Designing a minibinder against a barstar family protein

The target is a barstar family protein from the Rhizobium/Agrobacterium group.

Target sequence: MPLIIDCDGIANVEEFWDRYESSVGAESARFFGRNLNAIWDALEGGGPGCPDATHVIFKNAAKLRDLKTHSGDNFLAILREIATNVSSIRVEVL

Starting binder sequence: DEKEIELIIKYAEYVKKEVKEGKHIKVLRELINKLLYKMKEYLKNPEIKRYYEMLKIIKEKIDKQ

Predicted complex (target, then binder):
Amino acid sequence: MPLIIDCDGIANVEEFWDRYESSVGAESARFFGRNLNAIWDALEGGGPGCPDATHVIFKNAAKLRDLKTHSGDNFLAILREIATNVSSIRVEVL
Amino acid sequence: DEKEIELIIKYAEYVKKEVKEGKHIKVLRELINKLLYKMKEYLKNPEIKRYYEMLKIIKEKIDKQ
Repeated sequence: MPLIIDCDGIANVEEFWDRYESSVGAESARFFGRNLNAIWDALEGGGPGCPDATHVIFKNAAKLRDLKTHSGDNFLAILREIATNVSSIRVEVL
Repeated sequence: DEKEIELIIKYAEYVKKEVKEGKHIKVLRELINKLLYKMKEYLKNPEIKRYYEMLKIIKEKIDKQ
């Protein structure tokens, strides 16, 4: 059973992190870092922010196309890179 | 509360394990800082105090790198 994280309606990076934390649940979200390095660790290594799933789908990811990291990098591009590099669970960005 | 103590210990053990593997060091550093901060509320608990001292040692090692 995949965990589906619907990106529809997300207008900024903070809303993405709110949606992610809601999706993984309050316990998993406690101590989660709310940045792309933190989600990479969570999905790969099982630390704070780790979903209770072996398959995660970021749906409607095109809605994230205009988001930038605080350093000005393309947020969606980095999320796709993370999805490609994580091997412990299946992560799709659709 | 008791659930928070359990979660703090869980992630302190996670840090101990992950630092040996050397992956995601920046994330571990941020997590250590959060754990040390919350542990201050529970230092009366001897188990928490032990993990607190362990995490300080790990943080010093990471900060030297």

All structures and binding effects described here are computed predictions, and none has been measured.

1. The starting design is the current lead. Its Glu4, in helix 1, forms a salt bridge with target Arg30, and its Val27, in helix 2, rests against target Asn37, Ala38 and Asp41. What happens with p.Glu4Trp and p.Val27Ile together? The variant comes out far behind in the prediction and is dropped. The modelled complex is too uncertain to read contacts from. The lost charge pair or the added bulk could be responsible, but this trial cannot separate the replacements.

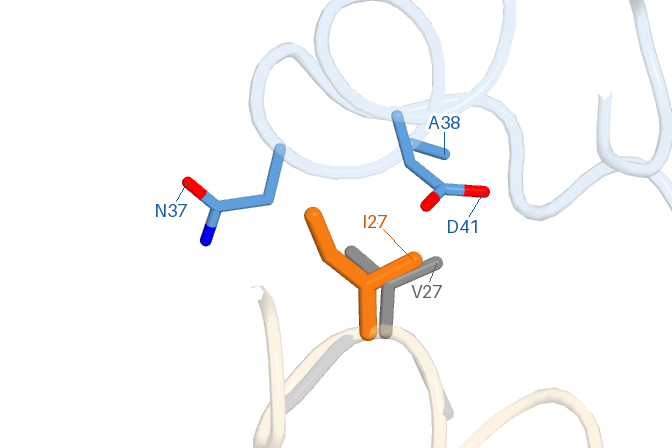
p.Val27Ile near target Asn37, Ala38 and Asp41, overlaid on the earlier pose, with the old side chain gray, the new one orange and target residues blue. Here and below, any dashes link polar atoms that lie close in one sampled model; some don't hold up in repeat predictions, and the text doesn't count them.

2. Binder Glu18, in helix 1, lies close to target Asp41, another negative charge. How does p.Glu18Gln fare? Computed binding goes down, and the current lead stays. Gln18 only grazes target Gly45, and binder His24 loses its hydrogen bond to target Glu44. Those weak or missing contacts may outweigh any relief from charge repulsion.

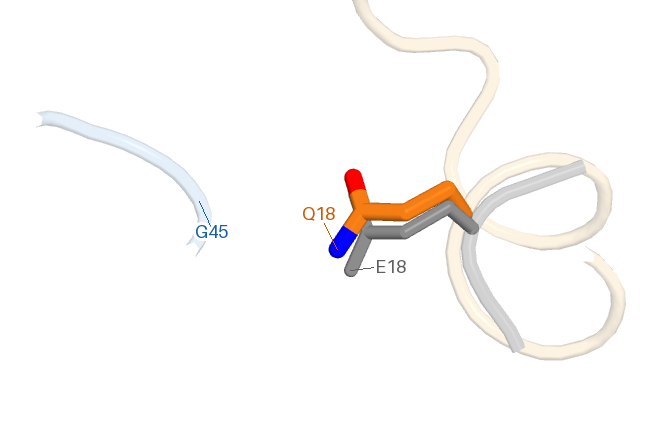
p.Glu18Gln beside target Gly45.

3. Binder Tyr14, in helix 1, lies along target Gly45, Gly46 and Gly47, hydrogen bonding to Asp41 and the Gly47 backbone. Binder Glu30, in helix 2, just brushes target Asn35. What follows from p.Tyr14Lys with p.Glu30Gly? The pair is predicted to bind much worse, has no reliable placement on the target, and is discarded. Lysine may cover the glycines poorly, and glycine may loosen helix 2, so either could contribute.

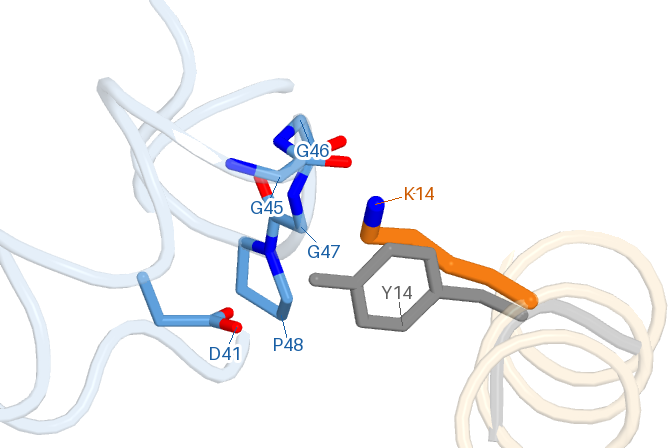
p.Tyr14Lys overlaid on the earlier pose, with target Asp41 and Gly45 through Pro48.

4. From a binder loop, His24 contacts target Trp40 and Asp41 and hydrogen bonds to Glu44. What does p.His24Leu do? It is predicted to be very harmful and is not kept. No dependable binding arrangement emerges. Leucine offers neither a ring nor a polar group, so it is probably a poor match for a tryptophan flanked by acids.

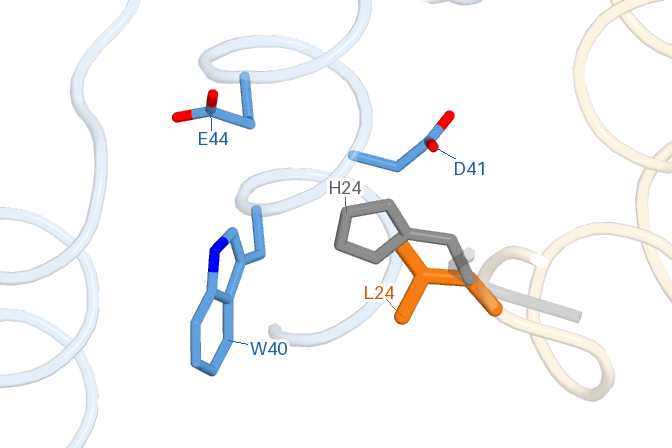
p.His24Leu with target Trp40, Asp41 and Glu44.

5. Binder Tyr11, in helix 1, sits against target Phe31, Gly47 and Pro48. Where does p.Tyr11Asn leave the design? It is far inferior by the score, so Tyr11 remains. The variant's position on the target is uncertain. Aromatic rings pack well against phenylalanine and proline, and a short, polar asparagine likely leaves that surface uncovered.

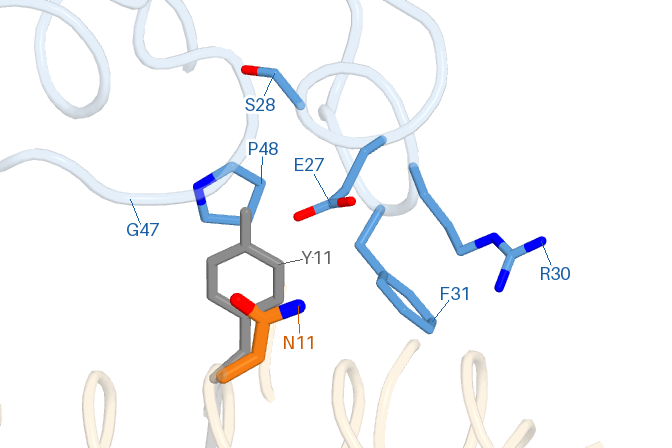
p.Tyr11Asn overlaid on the earlier pose, near target Phe31, Gly47 and Pro48.

6. Binder Val27 touches target Asn37, Ala38 and Asp41. What is the effect of p.Val27Ala? Computed binding goes up, and this variant becomes the current lead. Ala27 still meets Asn37 and Asp41. Binder Lys26 now reaches Asn37, and Tyr14 adds a hydrogen bond to the target's Gly45 backbone, while binder His24 and Lys34 lose theirs to target Glu44 and the Phe32 backbone. The smaller, helix-friendly side chain may let the binder settle more comfortably.

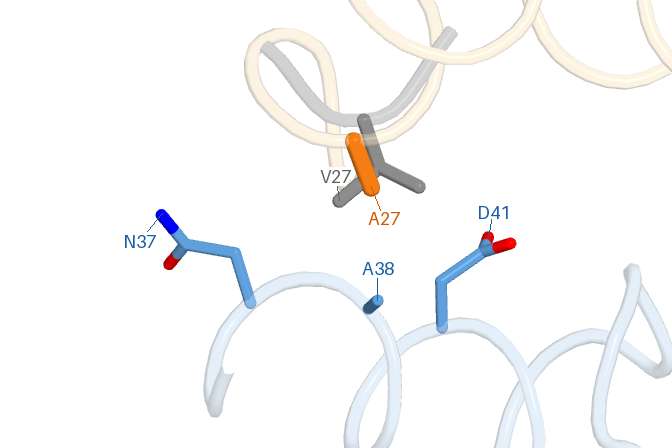
p.Val27Ala with target Asn37, Ala38 and Asp41.

7. In the current lead, binder Glu18 is still near target Asp41, and Leu28, in helix 2, has no lasting contact with the target. How do p.Glu18Gln and p.Leu28Met perform together? They come out far ahead in the prediction, and both are carried forward. Gln18 hydrogen bonds to Asp41, and Met28 packs against the same residue. Replacing repulsion with a polar contact and closer packing plausibly helps. However, Gln18 alone lowered computed binding before Ala27 was present, and Met28 is untested alone, so neither can take sole credit.

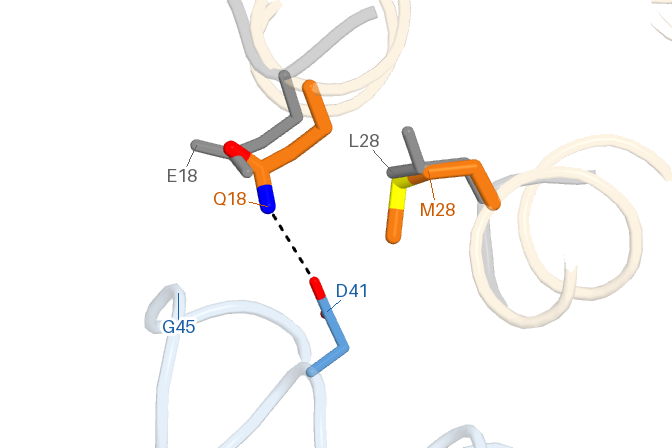
p.Glu18Gln and p.Leu28Met with target Asp41 and Gly45.

8. Binder Tyr14 now lies against target Asp41 and Gly45 through Gly47, hydrogen bonding to Asp41 and the backbones of Gly45 and Gly47. What comes of p.Tyr14His? The variant is predicted to bind better and takes over as the current lead. His14 keeps the packing and the Asp41 bond but gives up the backbone bonds, while binder Lys3 gains contact with target Glu27. A smaller polar ring may fit better here, though the contacts do not fully explain the gain.

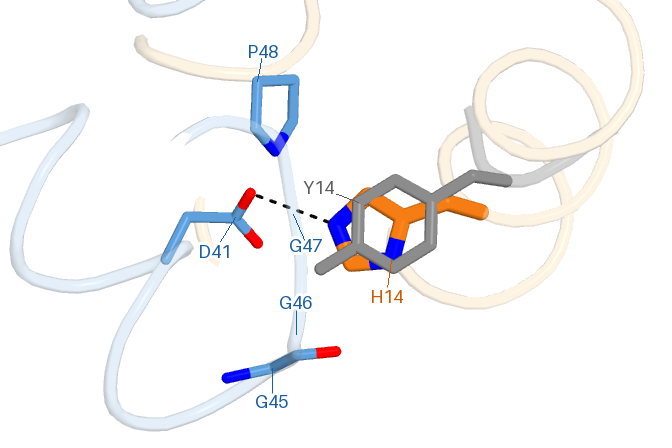
p.Tyr14His with target Asp41 and Gly45 through Pro48.

9. Binder Lys34, in helix 2, leans on target Phe31. What does p.Lys34Met change? Computed binding is about level, and the current lead is retained. Met34 also packs against Phe31, and binder Asp1 gains a salt bridge with target Arg30. Lysine's hydrocarbon stem probably already supplies the nonpolar contact that methionine offers.

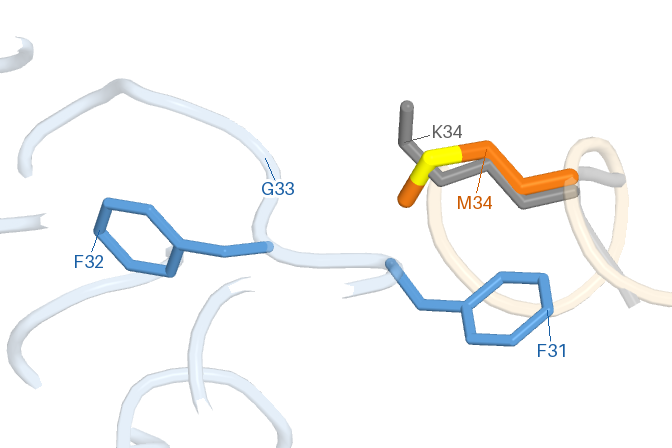
p.Lys34Met with target Phe31, Phe32 and Gly33.

10. Binder Asn45 sits in a loop and makes no regular contact with the target. How does the design respond to p.Asn45Asp? The replacement is predicted to be harmless, but brings no gain and is not adopted. Asp45 also stays clear of the target, so its charge likely has little to act on.

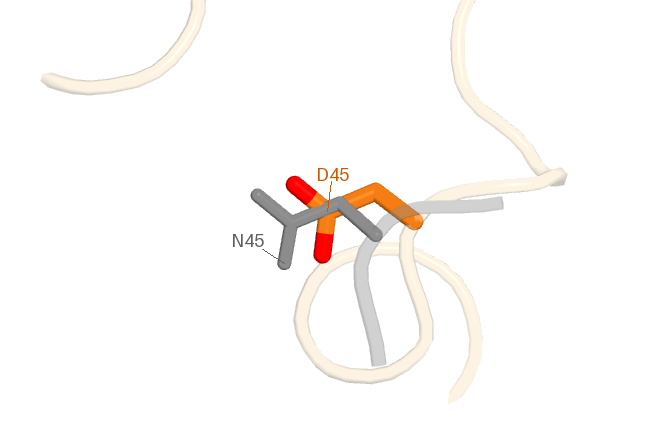
p.Asn45Asp, with no target residue close enough to draw.

11. In helix 1, binder Ile8 touches target Phe31, and Gln18 hydrogen bonds to target Asp41. What results from p.Ile8Phe with p.Gln18Leu? Computed binding goes down sharply, and both are set aside. Phe8 still meets Phe31, while Leu18 only skims Asp41 and Gly45. Crowding by the larger ring and the loss of a polar partner for Asp41 are both possible causes, and neither is isolated.

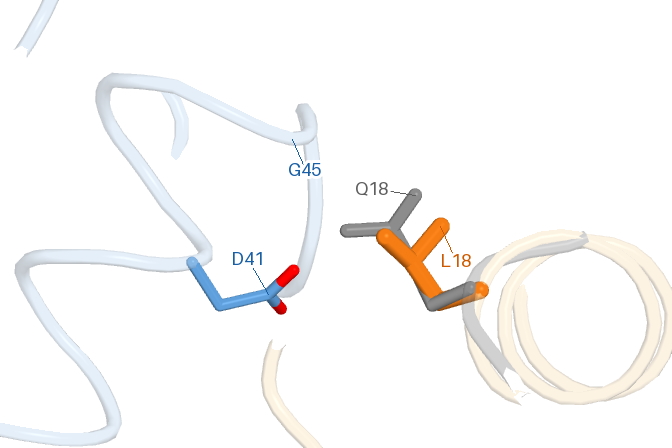
p.Gln18Leu with target Asp41 and Gly45.

12. Near the start of helix 1, binder Lys3 packs against target Glu27 and forms a salt bridge with it. How does p.Lys3Leu compare? It comes out roughly even in the prediction, so Lys3 stays. Leu3 preserves the packing without the charge pair. That bridge may be worth little because water competes for charges at the rim of an interface.

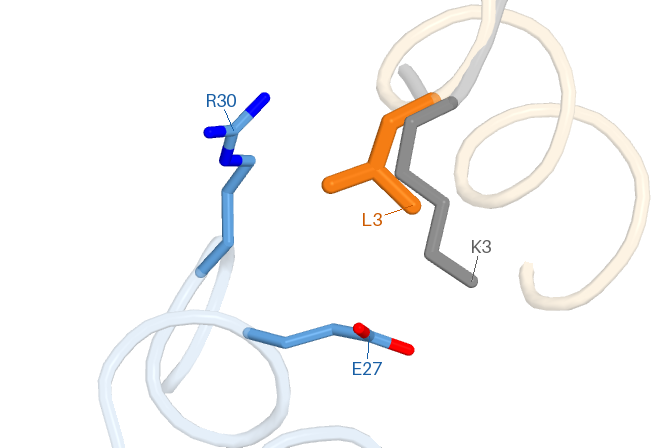
p.Lys3Leu with target Glu27 and Arg30.

13. Binder Lys61, in helix 3, has no persistent contact with the target. What is the result of p.Lys61Glu? The variant is predicted to bind about as well as the current lead and is not taken forward. Glu61 makes no steady contact either, and the charge reversal is probably too remote to matter.

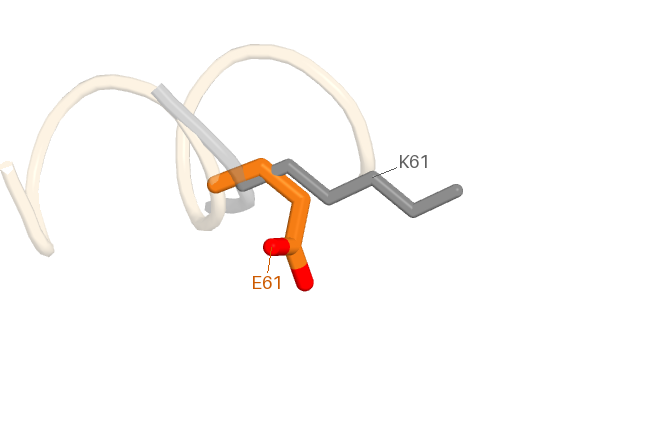
p.Lys61Glu, with no target residue within drawing range.

14. Binder Gln18 hydrogen bonds to target Asp41. What happens with p.Gln18Met? The two designs are comparable by the score, and Gln18 is retained. Met18 touches Asp41 and Gly45 only lightly, which suggests that the hydrogen bond is dispensable. That casts some suspicion on Phe8 in trial 11, although branched leucine need not behave like flexible methionine.

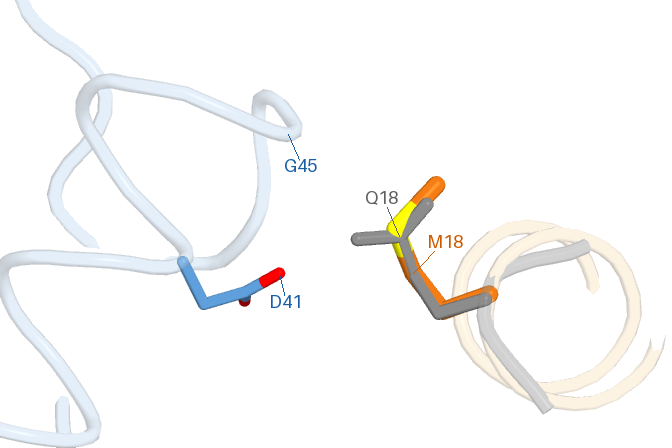
p.Gln18Met with target Asp41 and Gly45.

15. Binder Lys3 both touches and pairs its charge with target Glu27. What does p.Lys3Gly bring? Computed binding holds about steady, and the current lead stands. Gly3 has no lasting target contact, while binder Leu7 gains one with target Phe31. Together with the leucine result, this implies that position 3 contributes little.

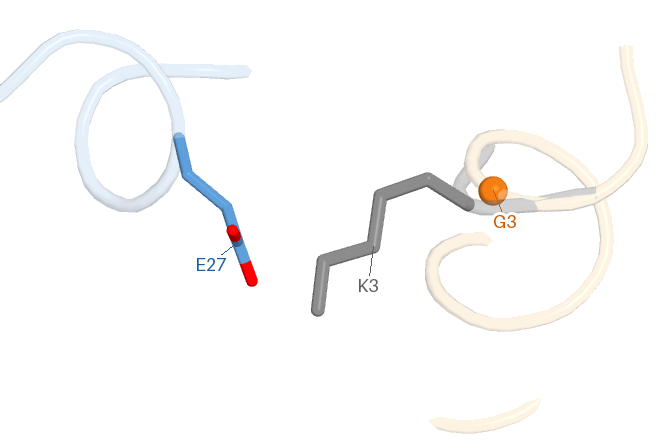
p.Lys3Gly beside target Glu27.

16. Neither binder Lys20, in helix 1, nor Asn33, in helix 2, consistently touches the target. How do p.Lys20Ala and p.Asn33Asp fare together? The pair is predicted to be neutral and is not carried forward. The new residues also remain off the interface, which likely explains why the shift in charge has so little effect.

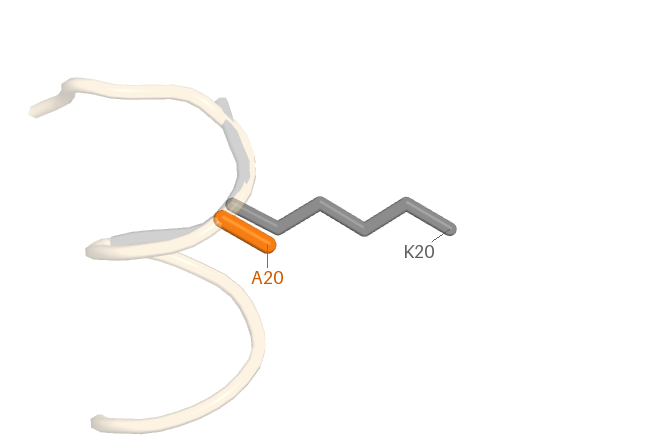
p.Lys20Ala, with no target residue near enough to show.

17. Binder His14 hydrogen bonds to target Asp41 and lies against it and Gly45 through Gly47. What follows from p.His14Lys? The variant is predicted to bind much worse, so His14 stays. Lys14 forms a salt bridge with Asp41, hydrogen bonds to the Gly45 backbone and packs against Gly47 and Pro48. Elsewhere, binder Asp1 and Glu4 gain contacts with target Arg30, and Ala27 with Asp41, while binder Leu7 and Met28 lose theirs with target Glu27 and Asp41, respectively. A flat ring probably covers the glycines in a way that a flexible chain cannot, even with a matching charge. This also fits trial 3.

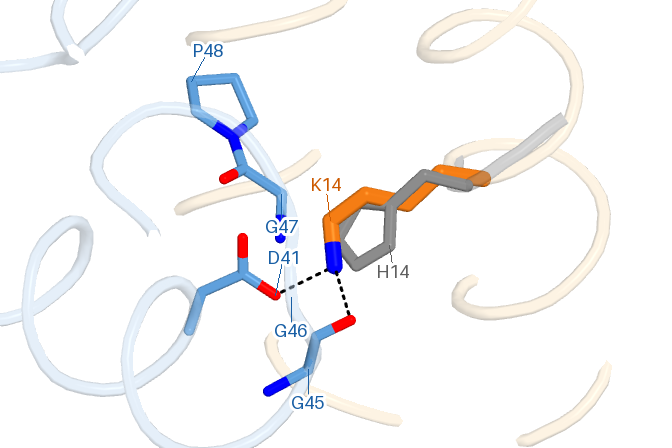
p.His14Lys with target Asp41 and Gly45 through Pro48.

18. In helix 2, binder Lys26 touches target Asn37, and Lys34 touches target Phe31. What is the effect of p.Lys26Pro with p.Lys34Met? They finish about even with the current lead in the prediction and are not kept. Pro26 only grazes Asn37, Met34 maintains the Phe31 contact, and binder Asp1 again pairs with target Arg30. Proline may be tolerated because it sits near the start of the helix, where its missing backbone hydrogen matters less.

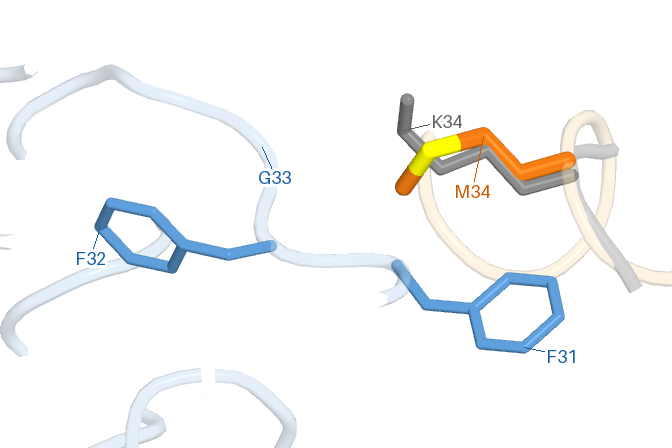
p.Lys34Met with target Phe31, Phe32 and Gly33.

The best design overall comes from trial 8 and carries p.Tyr14His, p.Glu18Gln, p.Val27Ala and p.Leu28Met. It is predicted to bind far better than the starting design, and its interface is modelled with confidence.

Final binder sequence: DEKEIELIIKYAEHVKKQVKEGKHIKAMRELINKLLYKMKEYLKNPEIKRYYEMLKIIKEKIDKQ

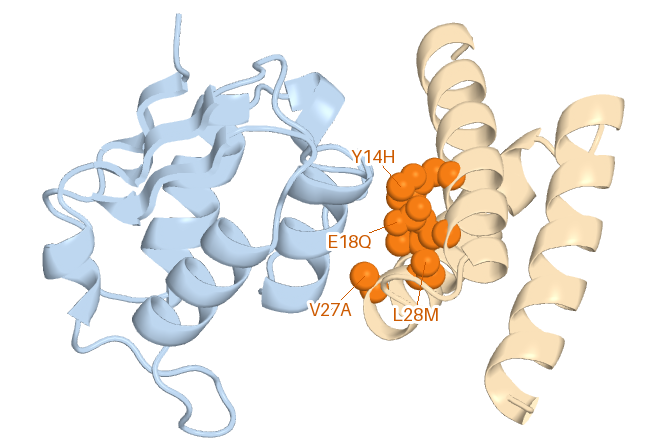
The whole final complex, with the target pale blue, the binder pale orange and side chains that differ from the start as orange spheres.

The predictions favor a binder that covers the target's nonpolar patch at Phe31 and Pro48. Binder Tyr11 spans it, and a large aromatic side chain there is preferred to a small polar one. Binder Ile8, Leu35 and the lysines at 34 and 38 surround Phe31, while Leu31 meets Pro48. Methionine serves equally at 34, but the other surrounding positions have not been tested individually.

Around target Asp41 and Gly45 through Gly47, the predictions favor a ring that can hydrogen bond at binder position 14, with histidine ahead of tyrosine. They also favor keeping binder His24 against target Trp40 and Asp41, and a small alanine at binder position 27 facing target Asn37. With that alanine in place, binder Gln18 and Met28 are favored as a pair, although methionine does about as well at 18.

The single replacements to avoid, by these predictions, are asparagine at binder position 11, lysine at 14 and leucine at 24. The combinations Trp4 with Ile27 and Phe8 with Leu18 are also strongly disfavored. The charge changes tried at binder positions 3, 20, 33, 45 and 61 barely alter computed binding, so the predictions favor well-fitting rings and close packing at the center over extra charge pairs.